The target was a DUF2846 domain-containing protein from Myxococcota. Its site combined an exposed strand, which offered backbone hydrogen bonds, with neighbouring loops bearing basic side chains. The binder was an antibody Fv. Every structure and binding outcome described here was computed, and none was measured.

Target sequence: MRLRVSFEKPGFFLNAPRLLVRLDGRTLFDGSFKEGFDVSLDVQPGRHVIETFIGPRPDFARTQRIELALTTEGGYRDVPAVEARLRYSRLTGNFERKASLSTRV

Starting design: VH: QVQLVQSGAEVKKPGASVKVSCKASGYTFTDDLMHWVRQAPGQGLEWMGYINPGNGLTKYAQNFQDRVTMTRDTSISTAYMELSRLRSDDTAVYYCARENLREGLYAFDYWGQGTTVTVSS VL: DIVMSQSPSSLSASVGDRVTITCKSSQSENPLVTNESSYAWYQQKPGKSPKLLIYWASTRASGVPDRFSGSGSGTDFTLTISSLQPEDFATYYCQQSDDDSTFGQGTKLEIK

Binder residues carry HC (heavy chain) or LC (light chain), and unprefixed residues belong to the target. Numbering runs sequentially along each chain. At the outset, CDR-H3 and CDR-L1 lay along the strand from A61 to A69, CDR-H2 met R90 to T92, and HC E99 and LC D98 formed salt bridges with R97 and K98, respectively. Each mutant was built on, and compared with, the best design so far, called the baseline.

## Mutant 1: LC T34V

Carrying LC T34V, the binder was predicted to bind better than the starting design. In CDR-L1, threonine had only grazed E67, L68 and A69. Valine, similar in shape but lacking the hydroxyl, packed against A69 and made a backbone hydrogen bond with E67, suggesting that it settled more easily onto the strand. This became the baseline.

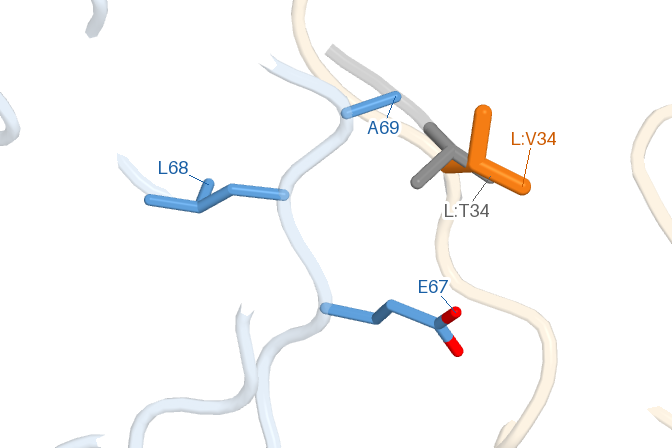
LC T34V beside E67, L68 and A69, with the old side chain gray, the new one orange and target residues blue. Here and below, any dashes link polar atoms that lie close in one sampled model; the text goes by what most predictions agree on, which may be fewer bonds.

## Mutant 2: LC N35Q

The bottom line on LC N35Q was essentially unaffected predicted binding. Where the CDR-L1 asparagine had made only glancing contacts, the longer glutamine reached L68, K98, A99 and L101 and hydrogen-bonded to the A99 backbone. Shifts elsewhere, including a lost bond from LC S97 to R97, may have offset these gains. The baseline stood.

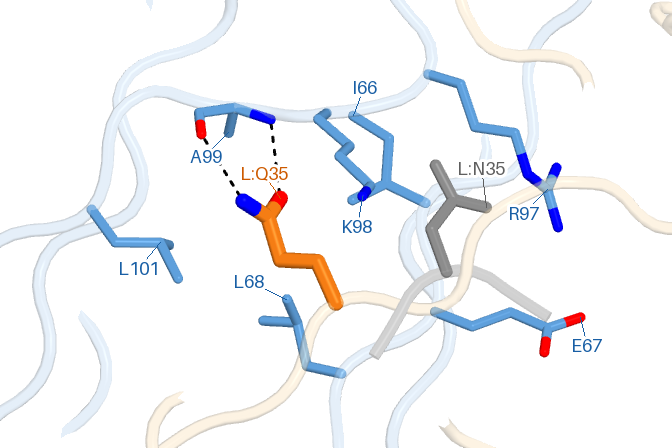
LC N35Q near I66 to L68, R97 to A99 and L101, with the old binder laid onto the new pose.

## Mutant 3: LC S38Y

Put simply, LC S38Y was predicted to make the binder hold far less tightly. The small CDR-L1 serine had brushed R97, and perhaps there was no room for a ring. No reliable bound arrangement emerged to confirm this, and serine stayed.

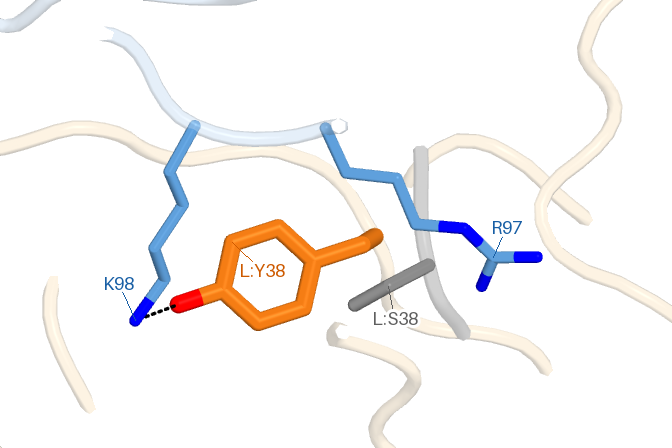
LC S38Y beside R97 and K98.

## Mutant 4: HC L101W + HC Y106Q

The predicted effect of HC L101W + HC Y106Q was much weaker binding. In CDR-H3, leucine had rested on R62 and paired its backbone with T63, while tyrosine had hydrogen-bonded to Q64 and lain against Q64 and R97. The mutant could not be placed with confidence, and neither substitution could be blamed alone. Both were dropped.

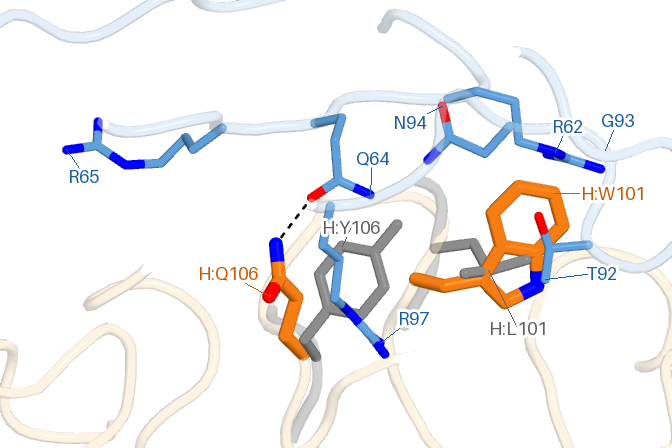
HC L101W + HC Y106Q among R62, Q64, R65, T92 to N94 and R97.

## Mutant 5: HC Y106N + LC L32G

With HC Y106N + LC L32G, modelled binding improved. Asparagine kept the hydrogen bond to Q64 and the packing against R97, and added a hydrogen bond to R97, as suits an amide beside arginine. In CDR-L1, glycine gave up leucine's backbone bond to A69 and its packing against Y76 and L101, though it may have let the loop relax. Their contributions could not be separated, and both entered the baseline.

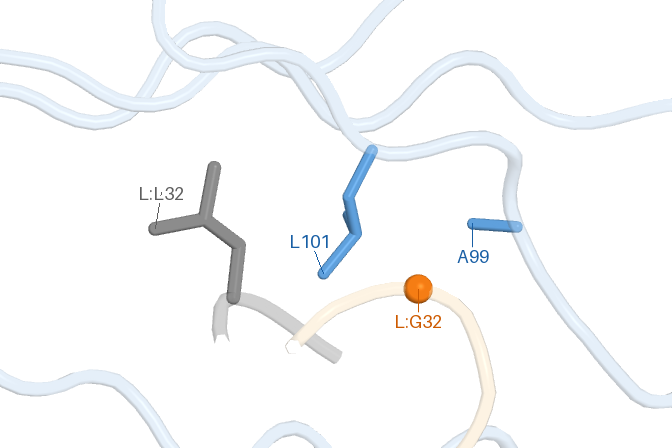
LC L32G near A99 and L101, with the old binder laid onto the new pose.

## Mutant 6: HC L33F

Incorporating HC L33F sharply reduced predicted affinity. The CDR-H1 leucine had touched T92 only lightly, yet phenylalanine left no dependable complex. A rigid ring may have crowded this spot, and leucine was retained.

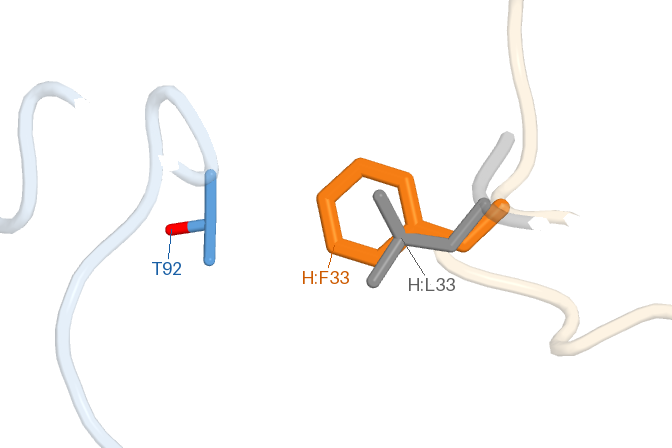
HC L33F beside T92.

## Mutant 7: HC N106W

Carrying HC N106W, the binder was greatly impaired in predicted binding relative to the baseline. Tryptophan still hydrogen-bonded to Q64 and packed against Q64 and R97, but the hydrogen bond to R97 vanished, as did LC S37's packing against R65. Tyrosine had made much the same contacts, so these hardly explained the size of the loss; the larger ring may have fitted poorly. Asparagine stayed.

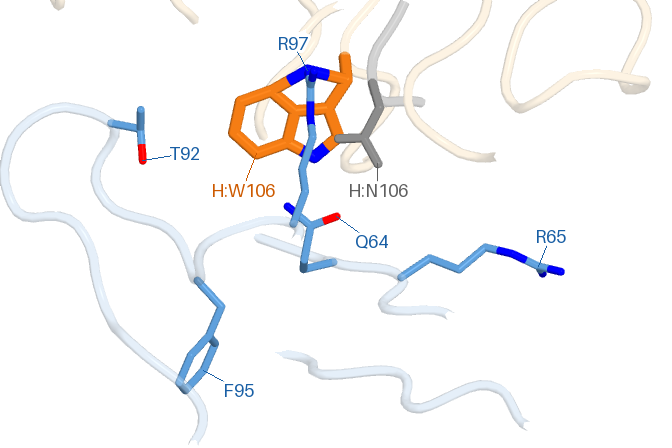
HC N106W among Q64, R65, T92, F95 and R97.

## Mutant 8: LC V34K

For LC V34K, the bottom line was poorer computed binding. Valine by now only skimmed E67, whereas lysine bonded to its backbone and lay along E67, L68 and A69. Despite those extra contacts, no salt bridge to E67 appeared, so the charge may have been partly buried without compensation. Valine was kept.

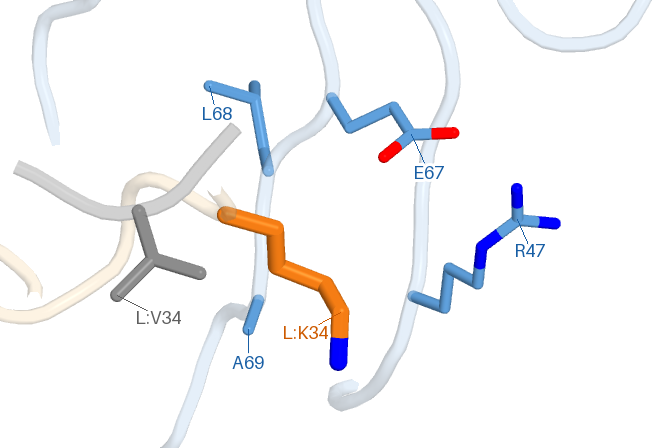
LC V34K near R47, E67, L68 and A69.

## Mutant 9: HC R102T

In short, HC R102T left the modelled binder holding about as tightly as before. Threonine lost arginine's packing against A61 but preserved the backbone hydrogen bond to T63, and HC D31 gained a salt bridge with R57. This CDR-H3 position seemed to work mainly through its backbone. The baseline was unchanged.

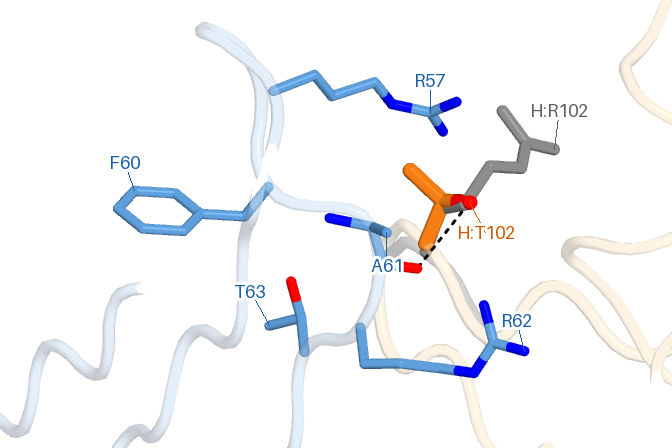
HC R102T near R57 and F60 to T63.

## Mutant 10: HC L33S

The expected effect of HC L33S was weaker binding. Serine lost leucine's slight touch on T92, and LC S37 lost a hydrogen bond to E67. Since both a smaller and a larger residue had fared worse, leucine probably filled a space that supported the surrounding loops. It was retained.

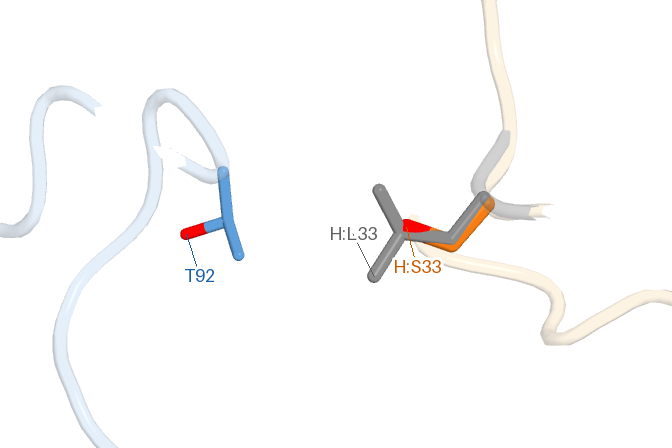
HC L33S beside T92.

## Mutant 11: HC E103T

With HC E103T, predicted binding held steady. Both residues made only marginal contact with T63, so the charge at this CDR-H3 position appeared dispensable. New contacts elsewhere, with T92 and E67, brought no clear benefit, and the substitution was not adopted.

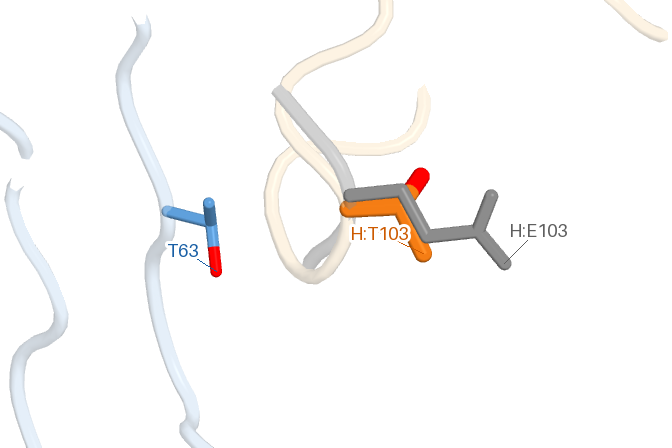
HC E103T beside T63.

## Mutant 12: HC N106K

Incorporating HC N106K was predicted to reduce affinity severely. Asparagine had hydrogen-bonded to Q64 and R97, while lysine gave no trustworthy bound structure. A long, positive side chain would plausibly have been repelled by R97. The baseline kept asparagine.

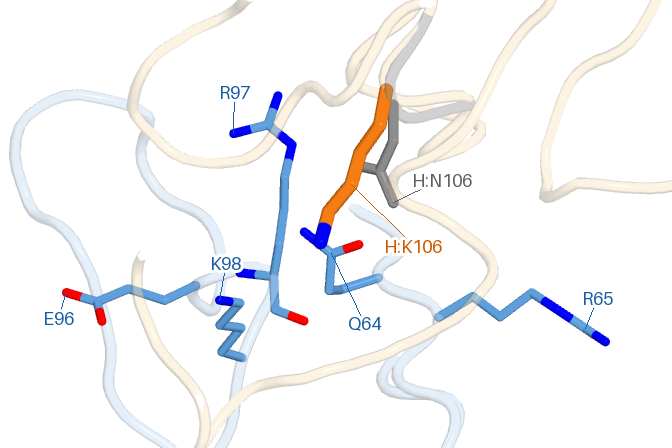
HC N106K near Q64, R65 and E96 to K98, with the mutant laid onto the earlier design's pose.

## Mutant 13: LC D98Q

Carrying LC D98Q, the binder roughly matched the baseline in predicted binding. The CDR-L3 aspartate had made a salt bridge with K98 and a backbone hydrogen bond to R97, whereas glutamine scarcely reached either. Those bonds apparently added little, as can happen where water competes for charged groups. Aspartate remained.

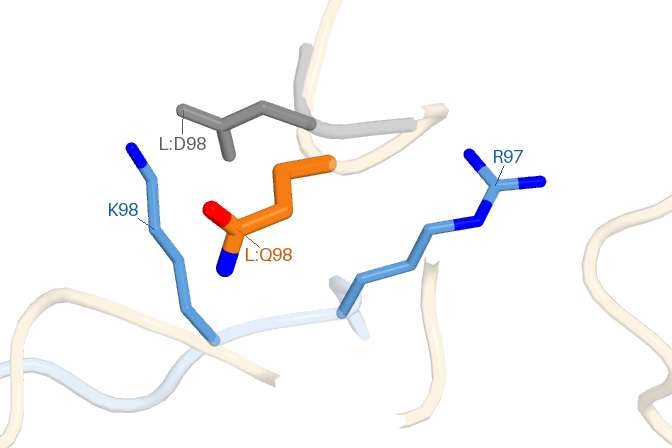
LC D98Q beside R97 and K98.

## Mutant 14: HC L33H + LC G32A

The verdict on HC L33H + LC G32A was far poorer predicted binding. Leucine and glycine had only brushed T92 and L101, respectively, and the mutant had no credible placement. Earlier losses at HC 33 made histidine a suspect, but alanine's share was unknown. Neither was kept.

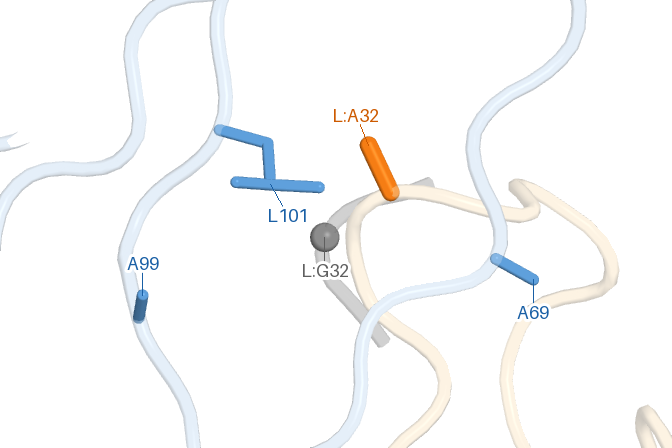
LC G32A near A69, A99 and L101, with the mutant laid onto the earlier design's pose.

## Mutant 15: LC N35Q

Put simply, LC N35Q was now predicted to make the binder hold more tightly. Asparagine had hydrogen-bonded to the backbones of E67 and R97. Glutamine again nestled against L68, K98, A99 and L101 and bonded to the A99 backbone. This time LC V33 also gained packing against L70 and V82, and LC V34 paired its backbone with A69, although LC S37 lost contacts with R65 and E67.

Only HC Y106N + LC L32G distinguished this background from that of mutant 2. The nearby glycine may have allowed CDR-L1 to settle around the glutamine. This became the baseline.

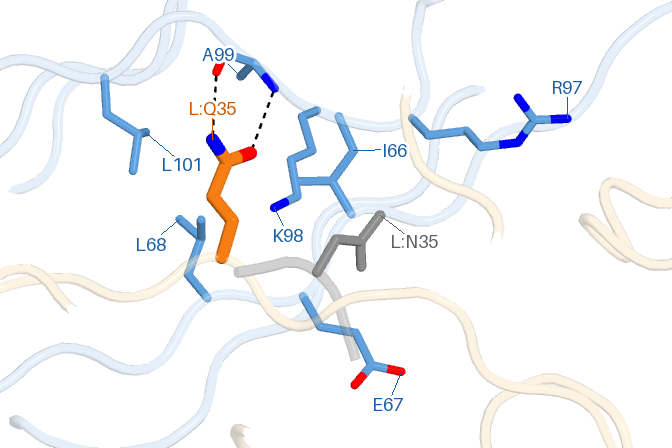
LC N35Q near I66 to L68, R97 to A99 and L101.

## Mutant 16: HC L101M + HC R102E

The computed effect of HC L101M + HC R102E was binding neither clearly stronger nor weaker. Methionine preserved leucine's packing against R62 and also reached T92, while glutamate lost arginine's contact with A61. Both backbone hydrogen bonds to T63 survived, which may explain the tolerance. The pair was not carried forward.

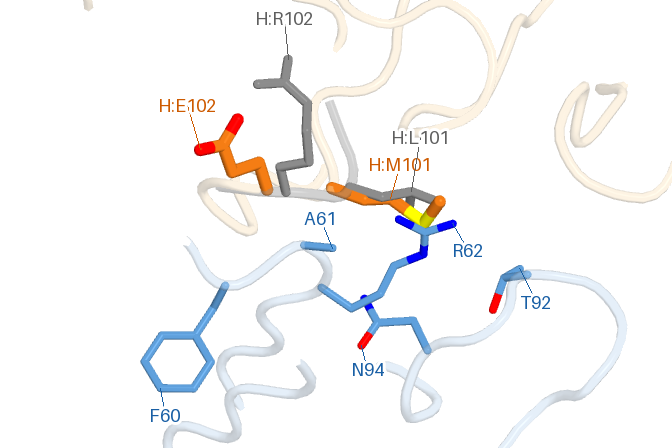
HC L101M + HC R102E near F60 to R62, T92 and N94.

## The final design and its lessons

The best design was mutant 15, carrying HC Y106N + LC L32G + LC T34V + LC N35Q. It was predicted to bind far better than the start, with moderate confidence in its modelled interface.

Final design: VH: QVQLVQSGAEVKKPGASVKVSCKASGYTFTDDLMHWVRQAPGQGLEWMGYINPGNGLTKYAQNFQDRVTMTRDTSISTAYMELSRLRSDDTAVYYCARENLREGLNAFDYWGQGTTVTVSS VL: DIVMSQSPSSLSASVGDRVTITCKSSQSENPGVVQESSYAWYQQKPGKSPKLLIYWASTRASGVPDRFSGSGSGTDFTLTISSLQPEDFATYYCQQSDDDSTFGQGTKLEIK

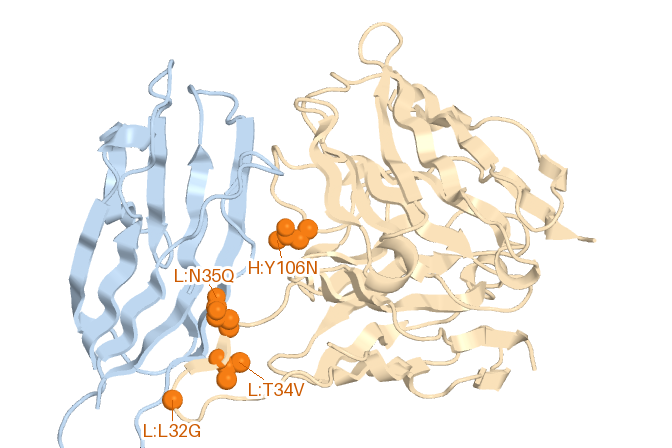
The final complex, with the target pale blue, the binder pale orange and side chains that differ from the start as orange spheres.

The predictions favored a binder that followed the target strand with backbone hydrogen bonds, from CDR-H3 at T63 and from CDR-L1 at E67, A69 and T71. In CDR-L1 they preferred a small nonpolar valine at LC 34 and, once glycine at LC 32 and asparagine at HC 106 were present, glutamine at LC 35 reaching toward A99. LC V33 then covered the largely hydrophobic patch of L70, V82, L101 and T103.

In the heavy chain, the favored arrangement placed a compact, neutral amide at HC 106 between Q64 and R97, leucine at HC 33 against T92, and an aliphatic side chain at HC 101 against R62. The HC E99 salt bridge and the CDR-H2 contacts with R90 to T92 persisted but were never tested. HC 102, HC 103 and LC 98 tolerated the replacements tried.

The predictions disfavored tryptophan or lysine at HC 106, phenylalanine or serine at HC 33, tyrosine at LC 38 and lysine at LC 34. Overall, they favored side chains that suited the local space and charge over those that merely added contacts.